A binder for this site has to cover a nonpolar patch of β-sheet while accommodating the charged groups around it, several of them arginines. Burying nonpolar surface is favorable, but a charge stripped of its water needs a partner. The target is a pyridoxamine 5'-phosphate oxidase N-terminal domain-containing protein from an unclassified Chloroflexota bacterium, and the sequence shown may be just one domain of it.

Target sequence: MPSAIDLSEFASRVDAARDDGCPMVLATAADGQPDVSLRGSMMVWDKDHLAFWERSFLESYDFLLRNPKVAVFYHCPPKKERQLRFYGEARAVSDPELRERIWDRVVESEKHADPDHKGVPFLIRIDRVRLARDVVQQRG

The starting binder has 67 residues, with an N-terminal loop followed by two helices that lie against the target.

Starting design: HNFDDFDFDDPDYSEFFRELQEFLRKKLAEFRKRQGAKGEVTPEAIIDFLEEYWDDFEDFFAEWRRR

Here is the predicted structure of the unmutated complex.
């Protein structure tokens, strides 16, 4: 039986993914069109949320303006970790103080790409987590 | 960058991310063909499809590591 959502359980994998050479995959969709993108800034923000720093403003960003549903995929064969799938809804952060708090936690390797903080942080409220084939966490 | 054993500005590392993105885009085209006229396209369906092709991802990582 799945546990309640507590993303802290996965923080060591998610927060290290970019530097481990295993950037996480963000899946988005709008109007019947799919998109996937690599998100080196993906992090566990708190027990309920992932966060990432959007700086490219490509298809996934445009799709999220119309459809907040997302799925996020962790796969790191070199680390021999089992794959994780996170499902939830993403929203852009407009609060300036929260925006900078998210920036401060972006992995250092991604900060070089946006030295003027021009990007937009997103929070993803997660409602279900799968470890391999099993749903291990879900929101009650 | 400050880390000698990690070069986050390495062109090969940046090229790896671009190539991985292109690989994933090609798998999305395959996803669209498998879904056919049903046309249901959701983030969950996309990720579940990518997981199904797990061995293809491992082959991609192995080829990149040989560079």
């Amino acid at each position: 039986m799945p546990s309640a959502i507590d993303l802290s359980e996965f923080a060591s994998r998610v927060d290290a993914a970019r530097d481990d050479g295993c950037p996480m995959v963000l899946a988005t969709a709008a109007d019947g069109q799919p998109d996937v993108s690599l998100r080196g800034s993906m992090m566990v923000w708190d027990k309920d949320h992932l966060a990432f720093w959007e700086r490219s403003f490509l298809e996934s960003y445009d799709f999220l303006l119309r459809n907040p549903k997302v799925a996020v995929f962790y796969h790191c064969p070199p680390k021999k970790e089992r794959q994780l799938r996170f499902y939830g809804e993403a929203r852009a952060v407009s609060d300036p103080e929260l925006r900078e708090r998210i920036w401060d936690r972006v992995v250092e390797s991604e900060k070089h790409a946006d030295p003027d903080h021009k990007g937009v942080p997103f929070l993803i409220r997660i409602d279900r987590v799968r470890l391999a084939r099993d749903v291990v966490q879900q929101r009650g | 960058h400050n880390f000698d054993d990690f070069d986050f500005d390495d062109p090969d590392y940046s090229e790896f991310f671009r190539e991985l993105q292109e690989f994933l885009r090609k798998k999305l085209a395959e996803f669209r063909k498998r879904q056919g006229a049903k046309g249901e396209v959701t983030p969950e369906a996309i990720i579940d499809f990518l997981e199904e092709y797990w061995d293809d991802f491992e082959d991609f990582f192995a080829e990149w590591r040989r560079r």

All structures and effects on binding described here come from computation, not experiment. Each mutant is made from, and compared with, the working design, meaning the best one so far. Residues belong to the binder unless identified as the target's.

## Mutant 1: D10E

D10E gives a better predicted binder. Asp10, in the N-terminal loop, has no steady contact, whereas Glu10 just reaches the target's Arg18 and His112. The extra methylene may bring the carboxylate nearer the arginine's positive charge, though the contact is faint. Elsewhere, Glu51 gains a salt bridge to target Arg85 and Phe61 meets target Cys22, while Asp48 loses its bridge to target Arg130. D10E enters the working design.

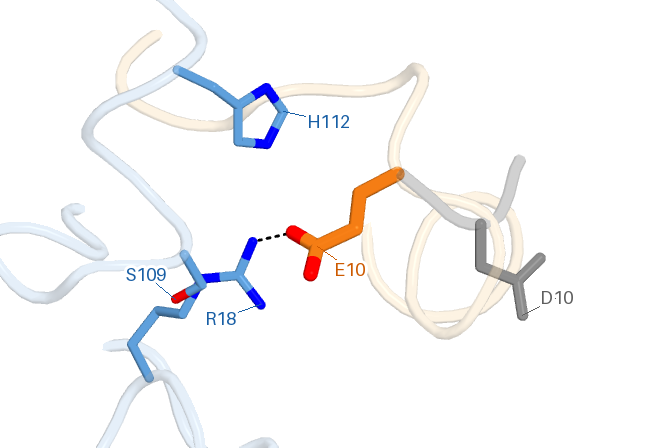
D10E with target Arg18, Ser109 and His112; in the close-ups, old side chains are gray, new ones orange and target residues blue. Only one of the repeated predictions is pictured each time, with dashes for its possible hydrogen bonds; the text follows the consensus of the predictions, so the two can differ.

## Mutant 2: D4N and F61M

With D4N and F61M, the design is a poorer predicted binder. In the loop, Asp4 rests on target Ser56 and Leu58, but Asn4 only brushes target Arg55 and Ser56. On helix 2, Phe61 lies against target Cys22, Pro77 and Pro78, contacts that Met61 trades for a graze of target Gly21. A flat aromatic ring probably suits the prolines better than a flexible chain, although either mutation could be responsible. Neither is kept.

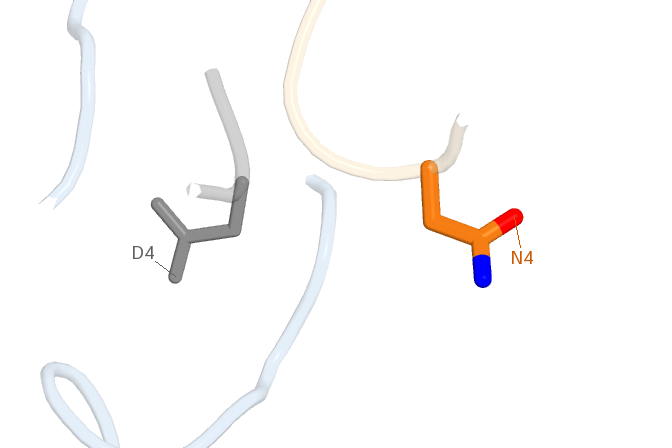
D4N, with the old binder laid onto the new pose and no target residue close enough to draw.

## Mutant 3: I46L and F61Q

Combining I46L with F61Q produces a much poorer predicted binder. Ile46, on helix 2, fits against target Ala27 and Pro34; leucine, branched one carbon farther out, keeps the alanine but swaps the proline for target Val36. Gln61 retains only target Pro77 among the phenylalanine's partners. Altered shape at one position and lost nonpolar surface at the other may both contribute, and the pair is discarded.

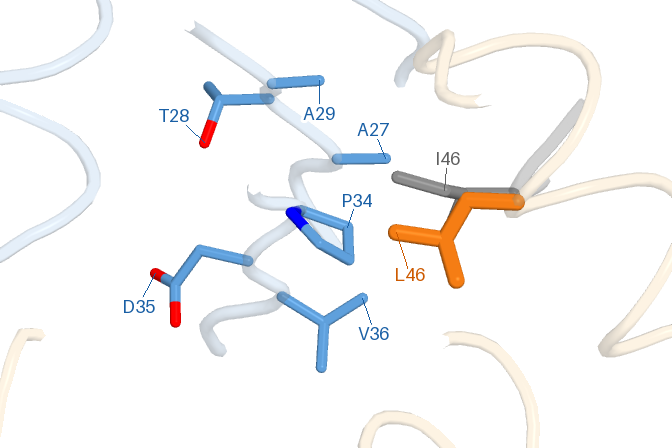
I46L with target Ala27, Pro34 and Val36.

## Mutant 4: D4G and D48E

The D4G and D48E mutant is a poorer predicted binder. Gly4 exchanges the aspartate's packing for glancing contacts near target Ser56. On helix 2, Asp48 forms a salt bridge with target Arg85 and a hydrogen bond with target Tyr87, and Glu48 loses both despite having the same charge. This suggests that the carboxylate's placement matters, though a more flexible loop could also be costly. Both aspartates stay.

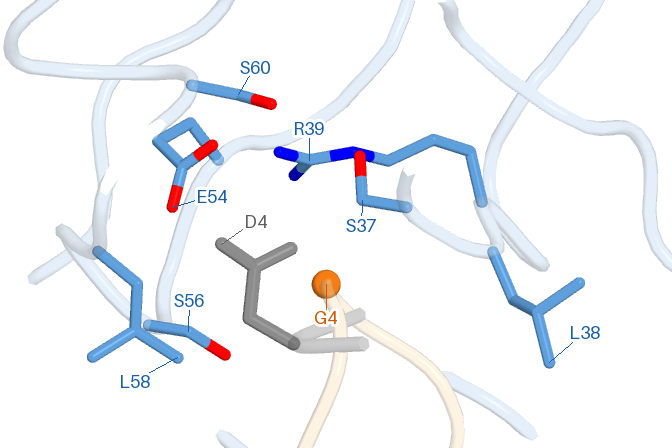
D4G with target Leu38, Arg39, Ser56 and Leu58.

## Mutant 5: D5N and L50D

D5N together with L50D makes a much poorer predicted binder. Loop residue 5 gives up packing against target Arg39 for a hydrogen bond to target Ser56. Leu50, on helix 2, lies against target Phe73, whereas Asp50 finds no steady partner. Putting a carboxylate beside this nonpolar surface is the likelier cause, since it sacrifices hydrophobic contact and may strand a charge. Neither mutation is retained.

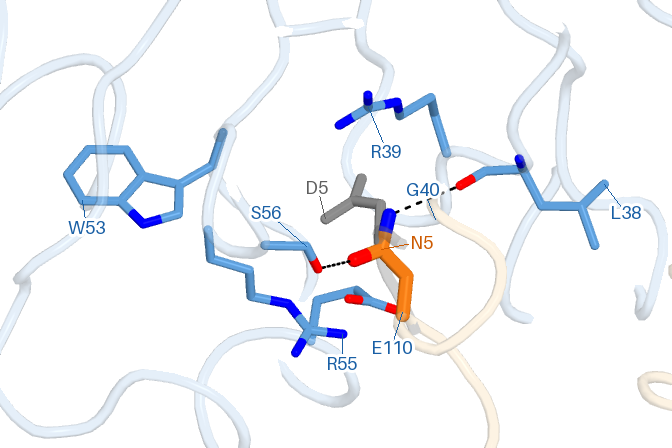
D5N with target Arg39, Arg55 and Ser56.

## Mutant 6: L28F and I46F

Introducing L28F and I46F yields a much poorer predicted binder. Leu28, on helix 1, covers target Pro34, Asp35 and Val36, and Ile46 approaches the same proline from helix 2. Two phenylalanines may overcrowd this shared space, but the mutant has no reliable modelled pose in which to check. The aliphatic residues remain.

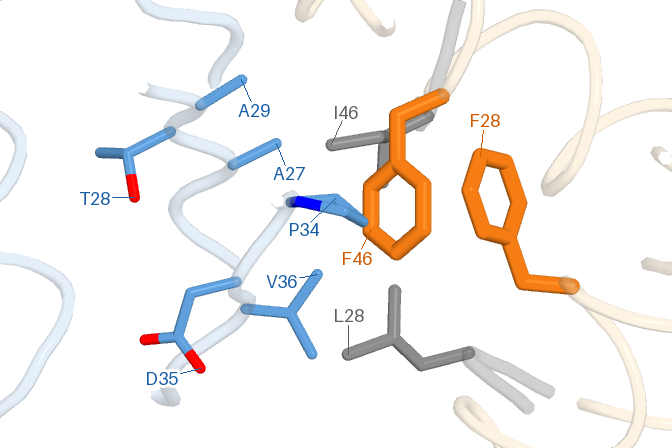
I46F and L28F with target Ala27, Pro34, Asp35 and Val36.

## Mutant 7: F6W

F6W leaves predicted binding essentially unchanged. In the loop, Phe6 touches target Arg18, Pro23, Leu38, Arg39 and Gly40, and makes a backbone hydrogen bond to target Arg55. Trp6 keeps only the contact with target Arg18, while Phe17 picks up target Gly21. So much change at so little cost suggests that this loop arrangement contributes little. Phe6 stays.

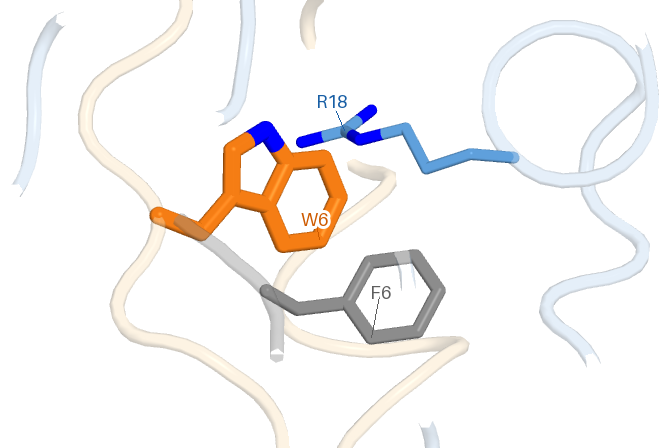
F6W with target Arg18, the old binder laid onto the new pose.

## Mutant 8: R32E and F61Y

The mutant carrying R32E and F61Y is a better predicted binder. Residue 32, on helix 1, touches target Pro34 both before and after its charge is reversed. Tyr61 preserves the ring's contacts with target Cys22, Pro77 and Pro78 and adds a hydrogen bond to the backbone of target Gly21. Gaining a polar bond without surrendering packing is a plausible explanation, although the charge reversal may also help. Both mutations join the working design.

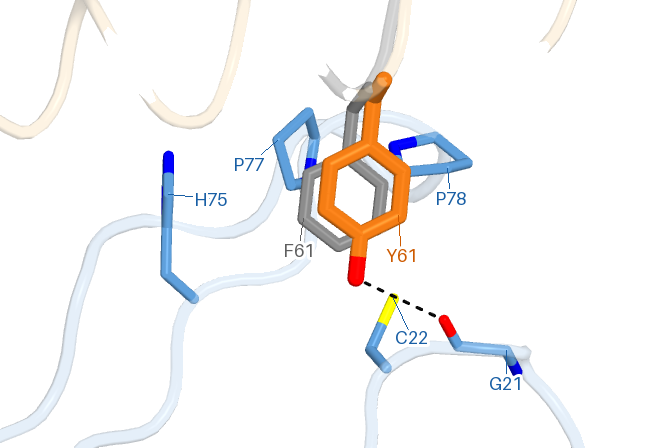
F61Y with target Gly21, Cys22, Pro77 and Pro78.

## Mutant 9: D4E and I47A

D4E paired with I47A gives a better predicted binder. Asp4 makes a backbone hydrogen bond to target Ser56. Glu4 packs against that serine, bonds through the backbone to target Arg55 and takes over from Asp5 a salt bridge with target Arg39, though it also nears the like-charged target Glu54. On helix 2, Ile47 touches target Ala27, Ala71, Phe73 and Arg85, of which Ala47 keeps only the arginine.

Lost packing would not ordinarily help, but alanine favors helices and may let this one settle differently; Glu58 gains a hydrogen bond to target His75. The two contributions cannot be separated, and both mutations are carried forward.

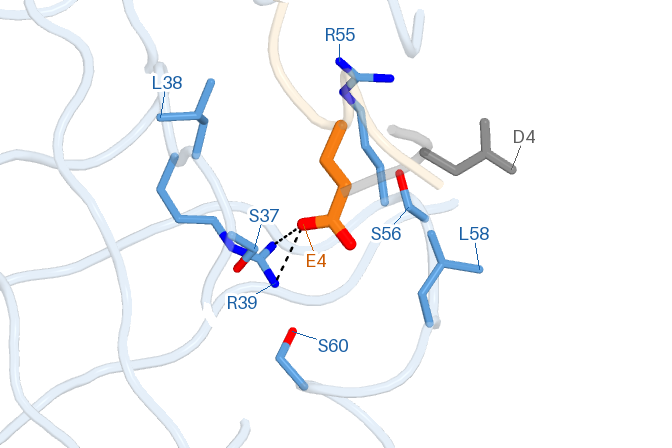
D4E with target Arg39, Arg55 and Ser56, the old binder laid onto the new pose.

## Mutant 10: F6W and W54V

F6W with W54V is neither a better nor a poorer predicted binder. Phe6 now makes a backbone hydrogen bond to target Glu110, while Trp6 has no steady contact. On helix 2, Val54 maintains the tryptophan's contact with target Gln83 and adds target His75, so the large indole appears dispensable. The working design is unchanged.

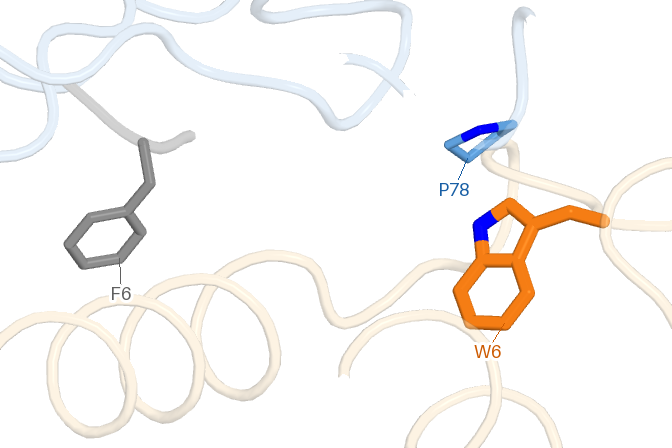
F6W with target Pro78, the old binder laid onto the new pose.

## Mutant 11: E4Q and D5W

After E4Q and D5W, predicted binding is about the same. Both loop positions lose all steady contact, including Glu4's salt bridge to target Arg39 and Asp5's hydrogen bond to the backbone of target Gly40. Relief of repulsion from target Glu54 and Glu110 may compensate, or these bonds may simply be worth little. The result cautions against crediting the preceding gain to Glu4's salt bridge. Neither mutation is adopted.

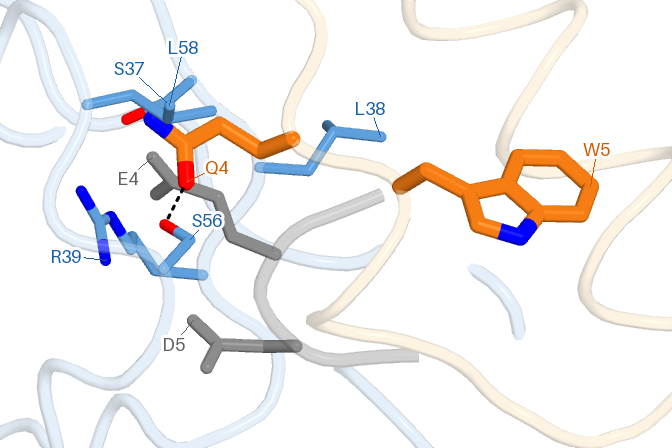
D5W and E4Q with target Leu38, Arg39 and Ser56, the old binder laid onto the new pose.

## Mutant 12: E10N and F57V

E10N and F57V together make a much poorer predicted binder. Glu10 by now forms a salt bridge with target Arg18, which neutral Asn10 hardly reaches. Phe57, on helix 2, spans target Phe73 and His75, but the shorter Val57 touches only the histidine. Glu51 also shifts its salt bridge from target Arg85 to target Arg133. The lost ion pair at position 10 and the lost aromatic contact are both credible causes, and the mutant is set aside.

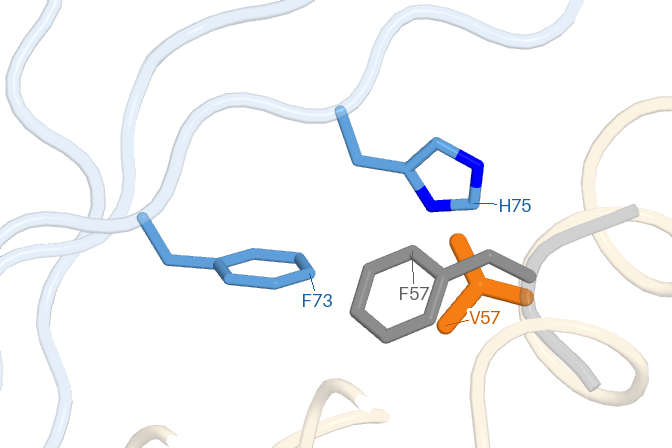
F57V with target Phe73 and His75.

## Mutant 13: K27L and W54S

The K27L and W54S mutant is a comparable predicted binder. Position 27, on helix 1, has no steady target contact with either side chain. Ser54 still touches target Gln83 and adds hydrogen bonds to it and to target His75, the latter through the backbone, while Glu58 loses its bond to that histidine. Position 54 again seems tolerant of a smaller residue, but neither mutation is kept.

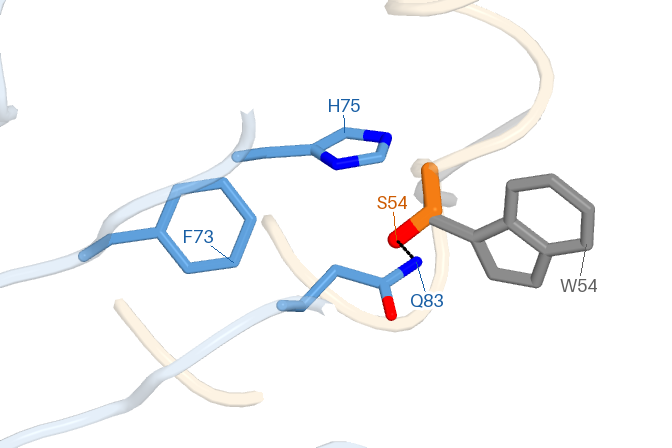
W54S with target Phe73, His75 and Gln83.

## Mutant 14: Q21M and F57Y

Q21M with F57Y makes no appreciable difference to predicted binding. On helix 1, Gln21 skims target Val36, Ser37 and Leu38, and Met21 packs more firmly against them. Tyr57 keeps target Phe73 and His75 and extends to target Pro77. Preserving the ring may explain why the change is tolerated, but the added contacts bring no evident gain. The working design stands.

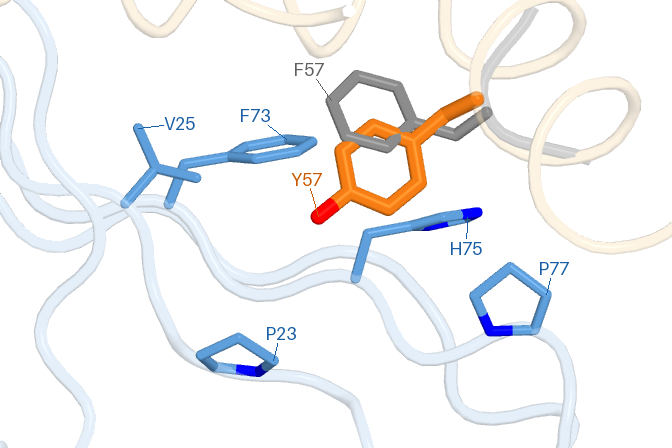
F57Y with target Phe73, His75 and Pro77.

## Mutant 15: E44Y and D48F

A much poorer predicted binder results from E44Y and D48F, one turn apart on helix 2. Tyr44 still lies against target Tyr87 but lacks the glutamate's salt bridge to target Arg128. Phe48 only grazes target Arg85, losing both that salt bridge and the hydrogen bond to target Tyr87. Aromatic rings appear to be poor substitutes for carboxylates along this basic edge of the sheet, so both acids stay.

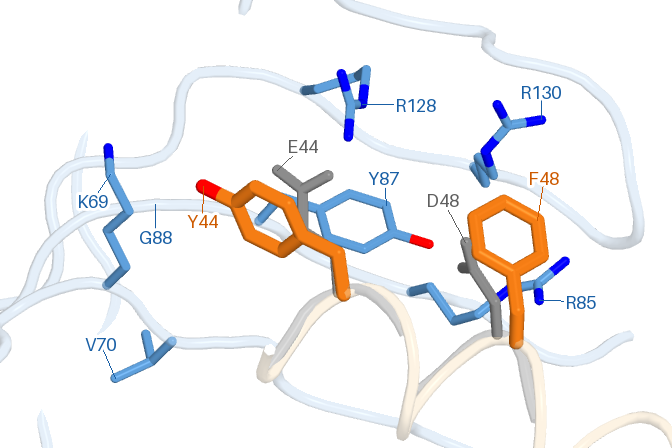
E44Y and D48F with target Arg85, Tyr87, Arg128 and Arg130.

## Mutant 16: Y13F and A47R

With Y13F and A47R, the design becomes a much poorer predicted binder. No dependable pose is obtained, so any explanation rests on the old contacts. Tyr13, on helix 1, touches target Arg18 and Asp19 and hydrogen-bonds to the latter's backbone, but that bond also disappears in mutants 10 and 13 without a net penalty. Suspicion therefore falls on Arg47, which would put a bulky positive group beside target Arg85. Neither mutation is retained.

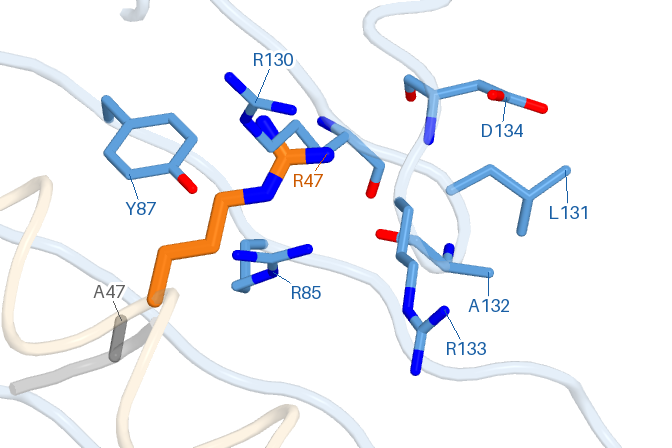
A47R with target Arg85, Tyr87, Arg130 and Arg133, the mutant laid onto the earlier design's pose.

## Mutant 17: F17K

F17K alone gives a poorer predicted binder. Phe17, on helix 1, rests against target Arg18 and Pro23. With lysine the pose shifts, and Lys17 forms a salt bridge to target Asp35 and a hydrogen bond to the backbone of target Val36, while Tyr13 and Leu20 lose contacts of their own. The new polar bonds apparently fail to repay the disrupted packing, and Phe17 stays.

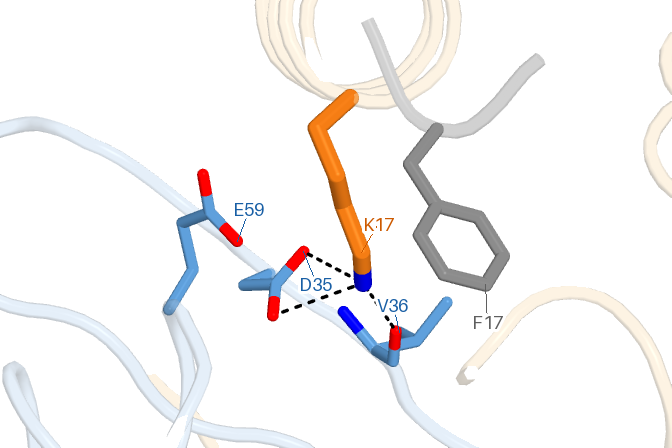
F17K with target Asp35, Val36 and Glu59, the old binder laid onto the new pose.

## Mutant 18: F3L and E51Q

F3L plus E51Q is an equivalent predicted binder. Loop residue Phe3 scarcely touches target Arg55, and Leu3 has no steady contact. On helix 2, Gln51 preserves the glutamate's packing against target Phe73, Gln83 and Arg85, replacing the salt bridge to the arginine with a hydrogen bond to the glutamine. Shape may matter more than charge here. The working design is left as it is.

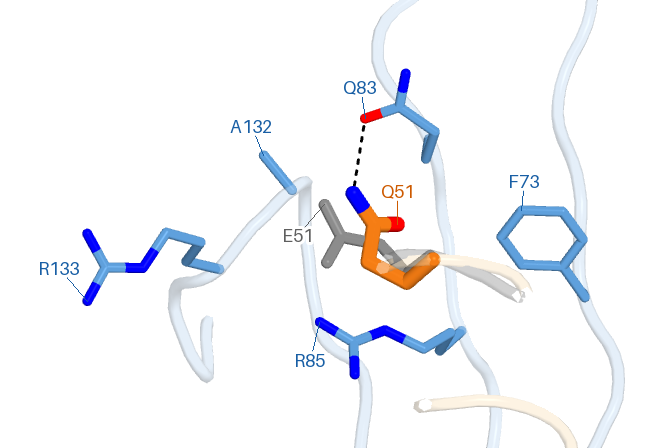
E51Q with target Phe73, Gln83 and Arg85.

## Mutant 19: H1V and F16Y

The combination of H1V and F16Y is a much poorer predicted binder. His1 packs against target Leu58 and hydrogen-bonds to target Glu59, whereas Val1 merely brushes target Asp35. Residue 16, on helix 1, grazes target Gly21 with either ring. Tyr13 and Phe17 also lose target Arg18, and Leu24 loses target Val25. Releasing the N-terminus may disturb helix 1, but the contacts do not establish which mutation is responsible. Both are rejected.

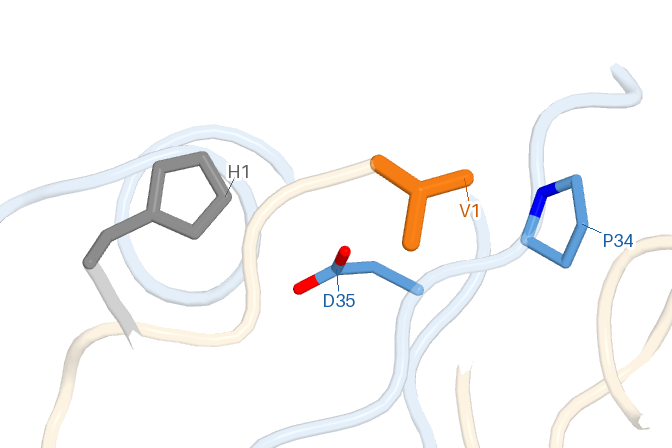
H1V with target Pro34 and Asp35, the old binder laid onto the new pose.

## What the predictions favor

The best design is mutant 9, which carries D4E, D10E, R32E, I47A and F61Y. It is a far better predicted binder than the starting design, and its interface is modelled with confidence.

Final design: HNFEDFDFDEPDYSEFFRELQEFLRKKLAEFEKRQGAKGEVTPEAIADFLEEYWDDFEDFYAEWRRR

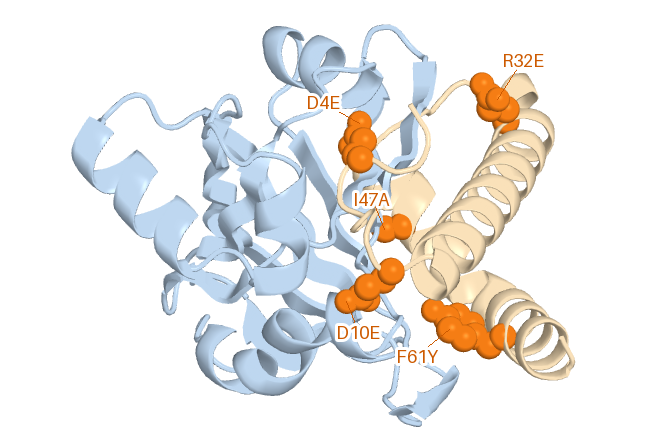
The final complex, with the target pale blue, the binder pale orange and the side chains that differ from the start as orange spheres.

The predictions favor a closely fitted nonpolar center, with Leu28 and Ile46 around target Pro34 and Leu50 against target Phe73. Aromatic rings suit position 17 at target Pro23, position 57 at target Phe73 and His75, and position 61 at target Pro77 and Pro78, where tyrosine can also bond to the target backbone. Around this center, they favor Glu10, Glu44 and Asp48 facing target Arg18, Arg128 and Arg85, respectively, with a small residue at 47 and histidine retained at 1. Positions 6 and 54 tolerate substitution, as does the charge at 51.

The changes to avoid are added bulk near target Pro34, charges at 17 or 50, a positive side chain at 47, and loss of the rings at 57 and 61 or the acids at 44 and 48. Because most mutations are tested in pairs, these preferences are largely inferences, and only those at positions 6, 10 and 17 have the support of a single mutation.